Designing a nanobody against the large subunit of molybdopterin synthase

The surface this nanobody covers combines helices, strands and loops, mixing aromatic and aliphatic side chains with charged ones. It belongs to the large subunit of molybdopterin synthase from Clostridiales Family XVII. Incertae Sedis. All structures and outcomes here come from computation, not laboratory measurement.

Target sequence: MKRYALVREPIRVEACLEDIQDPACGGQALFLGTVRNEFEGRPTRGLFYDAYPALAEKELARIGAELEAEFGVRNWVLVHRVGELAVGEVSVVVAVSAPHREAAFAACRAGIDRIKARVPIWKKELWADGGARWHDEPPAR

Starting nanobody: QLQLVESGGGLVQAGGSMRLSCAASRNIRYVLMGWHRQAPGKQRELVAKIFSDVIEYADSVKGRFTISRDNTKNTVYLQMNSLKVEDTAVYYCAAQRPLSSYIYWGQGTQVTVSS

This is the structural model for those sequences.
């Protein structure tokens, strides 16, 4: 299966794994991005993800096509969650399957690297002390 | 590190025009670029932002200001027309990479609109 999405609900990781099952594929790779409890030493209670949905989905589709063309993956799933996420929640899934493990690992790595480089999704730290405005203000000198 | 350098600010009479530029030290093709401003005693506010073909403006500047970008020059512009005294502020260029919480800011450039 070849699927990409932005979702507001918790990502169904088990469904992503089911979608990449293929008798012709002996290699599968999964990357999970999860929300951490800190950013640069400052405690957080979560993250907020915002996006340009139509552009983000278009870019996810392009990345999926690139993984097929460059690595020969047979199945791929690219899902990113948007909105407010708590610590430990899954923000992104990259799941791929290929005939052999080398292509699966390479494609999974390339998939997440390209998402982080190109997809118009942004995040704001939700600080444990309640502040969130720093992302739209000049950095302190 | 992505560095941003603004230029084009200064003194202008109300009703006049001014163009701000923001030169980036790295490729901005996949970067959310924007202009913010801060008037004395006020909070910083978004003026305009651009990613790909998607542009947003603050209500207070719609129809008067135009944001644009030239990816080959790694430069973002703010064309400001029909300037009002209320547009007097320090204008900041801002950049945010995908999947990053870090916002890169320029030093700011003063725009002063005299009556």

Residues are numbered sequentially along each chain, not by an antibody scheme. Each candidate carries mutations in the binder and is compared with the template, the best design so far.

1. Problem: Binder Tyr30, in CDR1, rests against target Arg118. Does Y30L improve or worsen predicted binding? Solution: It worsens it greatly, and the starting design remains the template. No reliable placement on the target emerges. Leucine may be a poor substitute for a flat ring lying against arginine.

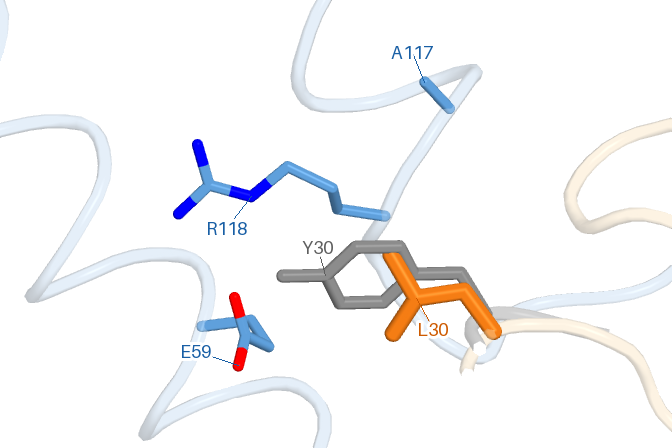
Y30L is shown near target Glu59, Ala117 and Arg118, with the old side chain gray, the new one orange and target residues blue. Only one of the repeated predictions is pictured each time, with dashes for its possible hydrogen bonds; a bond that most other predictions lack is treated as absent in the text.

2. Problem: Binder Tyr30 touches target Arg118, while Pro98, in CDR3, touches target Ala117, Arg118 and Val119. Should Y30W+P98M be prioritized? Solution: No; predicted binding falls steeply, and the pair is dropped. The modelled complex is too uncertain to give contacts, and neither mutation can be blamed separately.

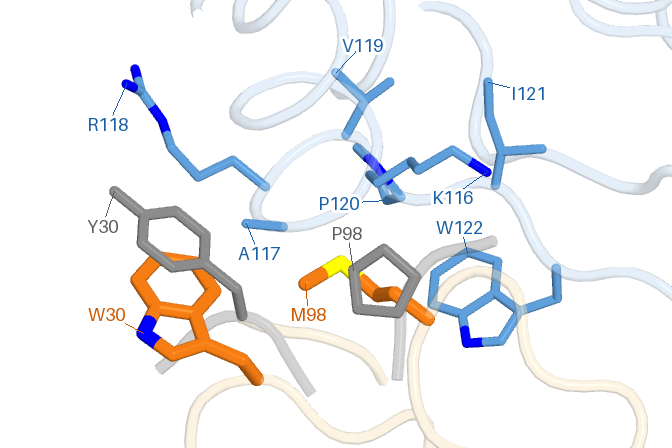
Y30W+P98M is shown with the target stretch from Lys116 to Trp122.

3. Problem: Y30I replaces the binder ring beside target Arg118 with a branched aliphatic group. What does it do to the modelled strength of the complex? Solution: It weakens it sharply, so Tyr30 stays. The binder finds no dependable position, suggesting that hydrophobicity alone is not enough here.

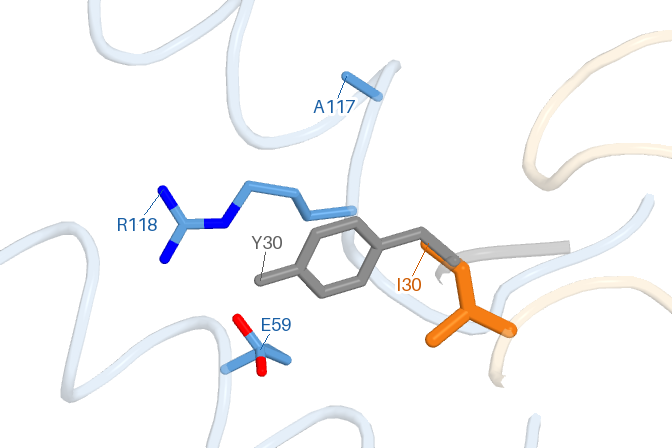
Y30I is shown with target Glu59, Ala117 and Arg118.

4. Problem: Y30N puts a small amide where binder Tyr30 meets target Arg118. What would you expect? Solution: Expect much weaker binding; the template stands. The docking is again uncertain. Since polar and aliphatic replacements both lose, the tyrosine ring probably matters, perhaps through a cation–π interaction.

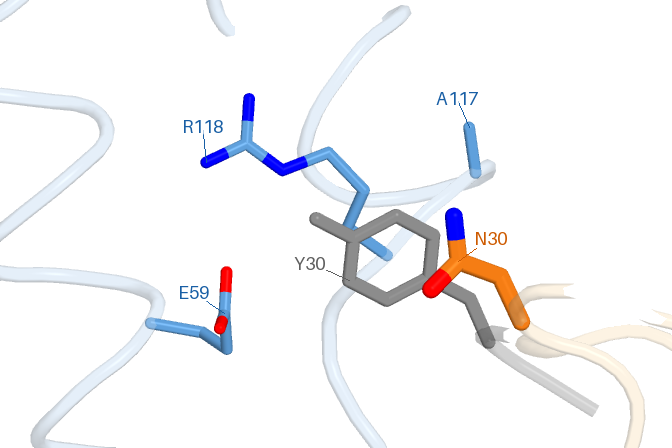
Y30N is shown with target Glu59, Ala117 and Arg118.

5. Problem: Binder Val54, in CDR2, contacts target Tyr52 and Leu55, and Ile103, in CDR3, contacts target His135. Does V54R+I103Y improve or worsen predicted binding? Solution: Neither; it looks neutral and is not kept. Arg54 retains valine's partners, Tyr103 lies against target Trp134 instead, and binder Ser101 gains target Phe39. Both positions may be tolerant, or their effects may cancel.

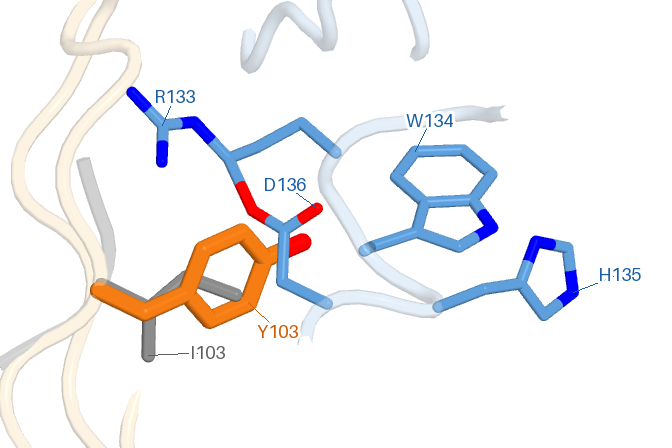
I103Y is shown with target Arg133, Trp134, His135 and Asp136.

6. Problem: Binder Pro98 sits against target Ala117, Arg118 and Val119. Does P98A deserve priority? Solution: No; predicted binding drops heavily, and proline stays. No trustworthy arrangement of the complex appears. Alanine offers less surface and frees the backbone, which may cost CDR3 its shape.

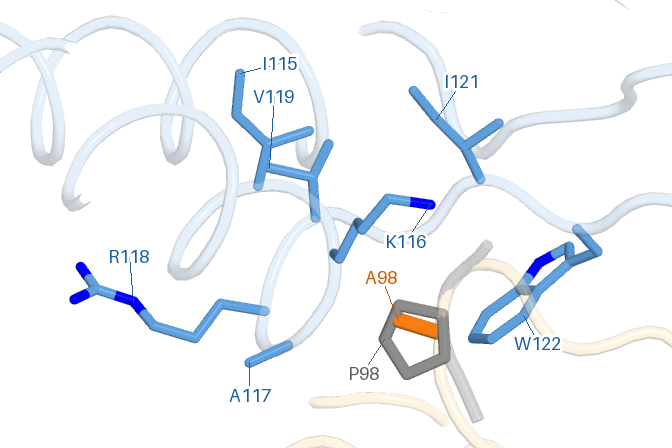
P98A is shown with target residues including Ala117, Arg118 and Val119.

7. Problem: P98I offers a larger hydrophobic group to the same target patch, Ala117 to Val119. What does it do to the complex? Solution: It is predicted to weaken it severely and is discarded. The new contacts cannot be read with confidence. With smaller and larger residues both losing, proline's geometry seems more important than its bulk.

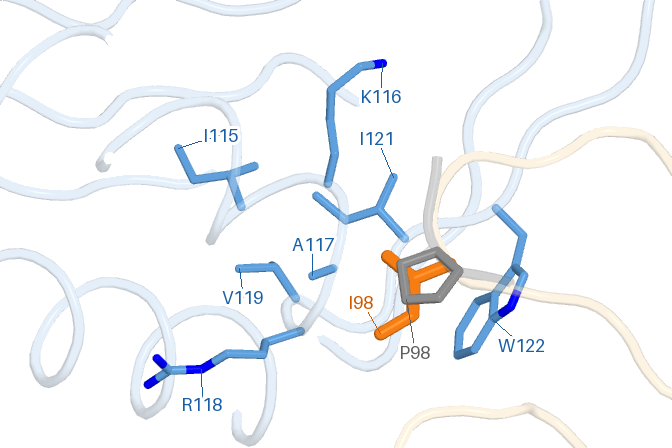
P98I is shown with target residues including Ala117, Arg118 and Val119.

8. Problem: Binder Leu32, in CDR1, lies against target Tyr52 and Trp122. What would you expect from L32G? Solution: Expect far weaker binding, so leucine is retained. The prediction settles on no convincing complex. Removing the side chain probably leaves a gap beside the target's aromatic rings and may loosen the binder's backbone.

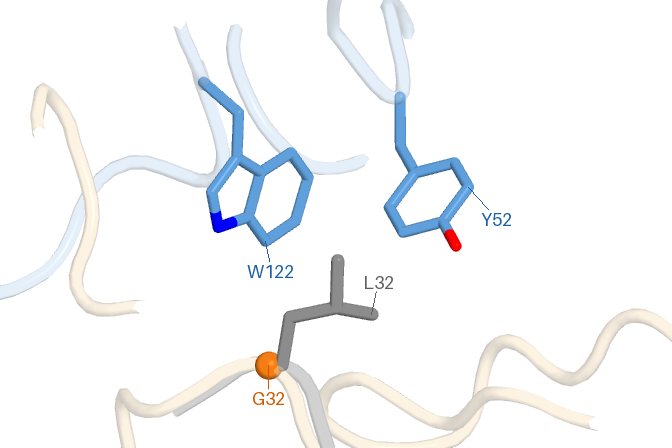
L32G is shown with target Tyr52 and Trp122.

9. Problem: Binder Leu99, in CDR3, nestles among target Tyr49, His80, Lys116 and Ile121, sharing a backbone hydrogen bond with the last. Does L99F improve or worsen predicted binding? Solution: It improves it, and this candidate becomes the template. Phe99 keeps those interactions and also reaches target Ile115, while binder Glu56 gains contact with target Tyr52. The larger ring probably fills this mostly hydrophobic site more completely.

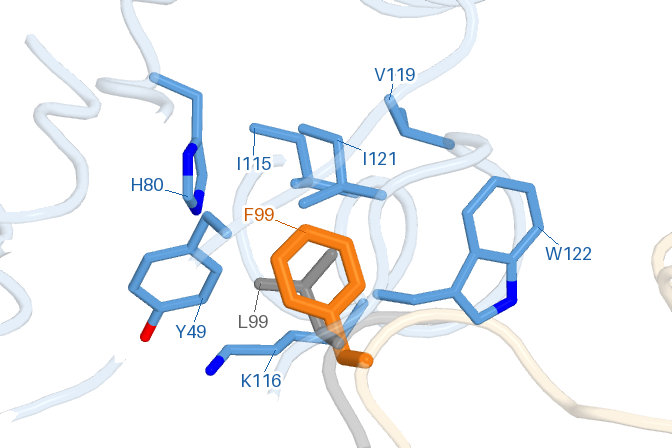
L99F is shown with target residues including Tyr49, His80, Ile115, Lys116 and Ile121.

10. Problem: Binder Lys49, in CDR2, only grazes target Tyr52. Should K49G be prioritized? Solution: No; predicted binding falls, and lysine stays. Gly49 makes no persistent contact with the target. So small a contact change hardly explains the loss, though glycine may destabilize the binder locally.

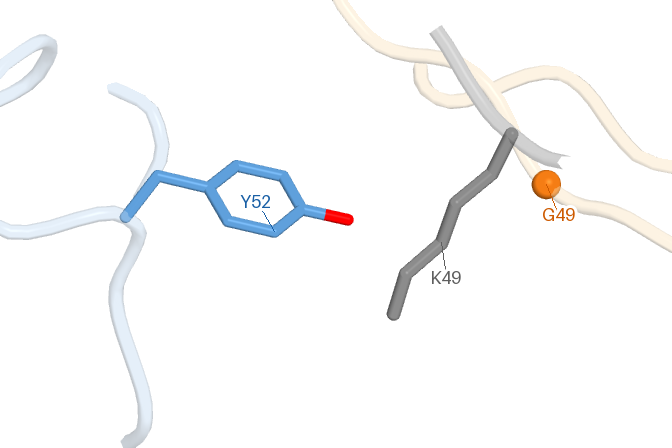
K49G is shown with target Tyr52.

11. Problem: Binder Phe51, in CDR2, presses against target Tyr52, Leu55, Pro120 and Trp122. What does F51Y do to the modelled strength of the complex? Solution: It strengthens it and joins L99F in the template. Tyr51 keeps those partners and adds a hydrogen bond to the backbone of target Arg118. That bond, presumably from the new hydroxyl, seems to outweigh the contacts lost between binder Glu56 and target Tyr52 and between binder Pro98 and target Arg118.

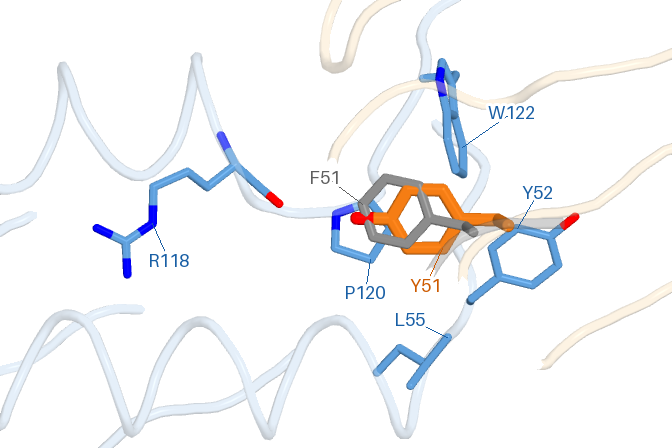
F51Y is shown with target Tyr52, Leu55, Arg118, Pro120 and Trp122.

12. Problem: Binder Asp53, in CDR2, brushes target Leu55, and Arg97, in CDR3, hydrogen-bonds through its backbone to target Trp122. What would you expect from D53T+R97P? Solution: Expect stronger binding, probably; both mutations enter the template. Thr53 has no lasting target contact, Pro97 preserves the hydrogen bond, and binder Pro98 regains target Arg118. Adjacent prolines may stiffen CDR3 in a suitable shape, but neither mutation is tested alone, so the credit cannot be assigned.

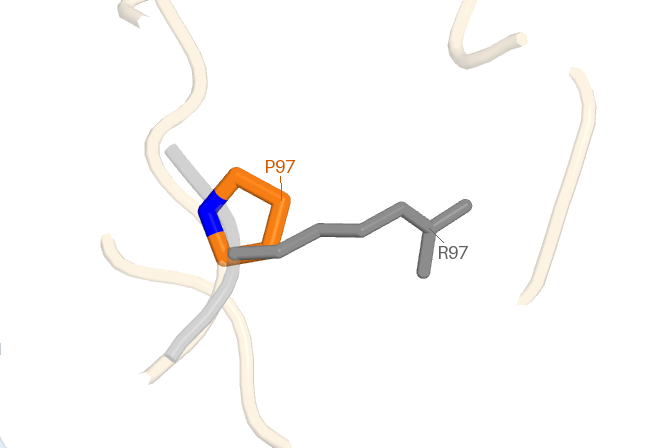
R97P is shown with no target residue near enough to be drawn.

13. Problem: Binder Tyr102, in CDR3, contacts target Phe39, Glu40, His135 and Asp136, with a hydrogen bond to Glu40. Does Y102K improve or worsen predicted binding? Solution: Neither; it looks neutral, and the template keeps tyrosine. Lys102 merely skims target Asp136, while binder Ser101 gains packing against target Lys123. The contacts do not readily explain why giving up so much costs so little.

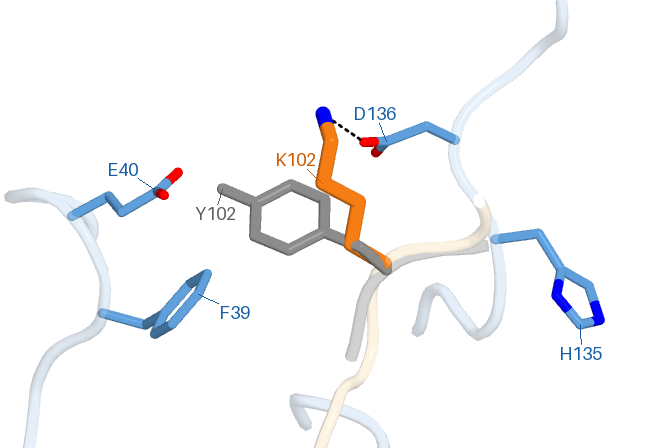
Y102K is shown with target Phe39, Glu40, His135 and Asp136.

14. Problem: Binder Pro98 now touches target Ala117 and Arg118. Is P98Y worth prioritizing? Solution: No; predicted binding falls far below the template's, and proline remains. The binder cannot be placed reliably. Like alanine and isoleucine, tyrosine lacks the backbone constraint this loop appears to need.

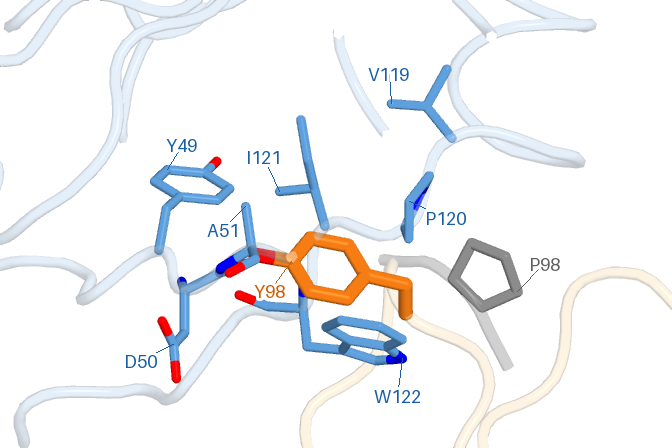
P98Y is overlaid on the template's pose, with target residues including Tyr49, Pro120 and Trp122.

15. Problem: Binder Leu32 now contacts target Trp122. Binder Ser101, in CDR3, rests on target His135 and hydrogen-bonds to target Glu125 and the backbones of Lys123 and His135. What does L32W+S101M do to the complex? Solution: It is predicted to weaken it greatly and is not kept. Trp32 still meets target Trp122, and binder Trp105 gains target Glu137. Met101 touches target Phe39, Leu47, Lys123 and Glu125 but loses serine's hydrogen bonds. That loss, crowding by the new tryptophan, or both could be responsible.

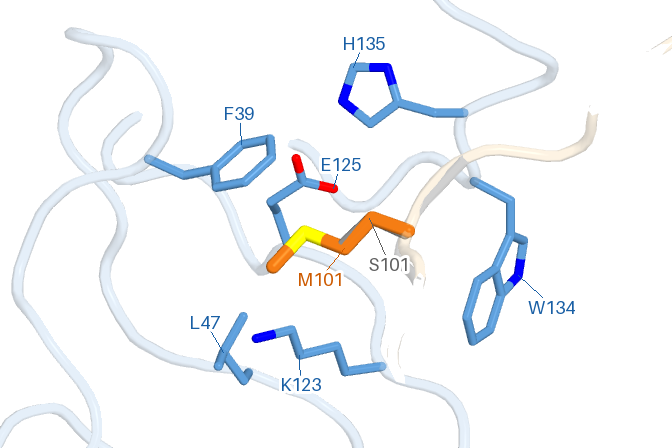
S101M is shown with target Phe39, Leu47, Lys123, Glu125, Trp134 and His135.

The best design overall carries F51Y+D53T+R97P+L99F. It is predicted to bind far better than the starting nanobody, and its interface is modelled with confidence.

Final sequence: QLQLVESGGGLVQAGGSMRLSCAASRNIRYVLMGWHRQAPGKQRELVAKIYSTVIEYADSVKGRFTISRDNTKNTVYLQMNSLKVEDTAVYYCAAQPPFSSYIYWGQGTQVTVSS

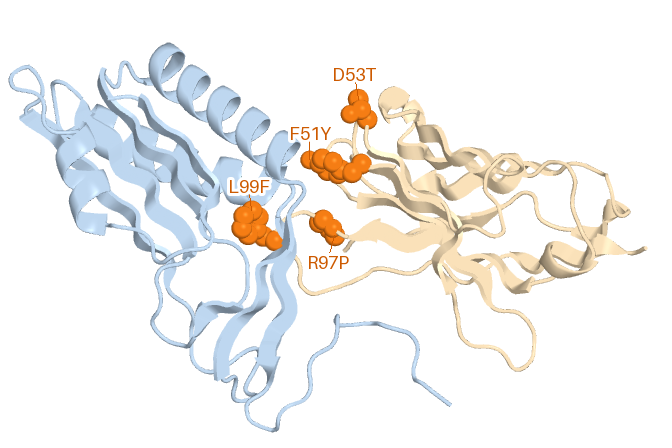
The whole final complex is shown with the target pale blue, the binder pale orange and the side chains that differ from the start as orange spheres.

The predictions favor a binder built around the target stretch from Ile115 to Trp122 and the neighboring Tyr49, Tyr52 and Leu55. On the binder, they favor tyrosine at 30 against target Arg118, leucine at 32 against target Trp122, and proline at 98. Phenylalanine suits the site around binder position 99, and tyrosine at 51 combines ring packing with a hydrogen bond to the target backbone. Binder Thr53 and Pro97 are supported only as a pair, and keeping the small, hydrogen-bonding Ser101 looks prudent, although it is never changed alone.

Binder positions 54, 102 and 103 appear more forgiving. The predictions disfavor aliphatic or small polar residues at binder position 30, every tested replacement of Pro98, glycine at 32 or 49, and the bulkier combination L32W+S101M.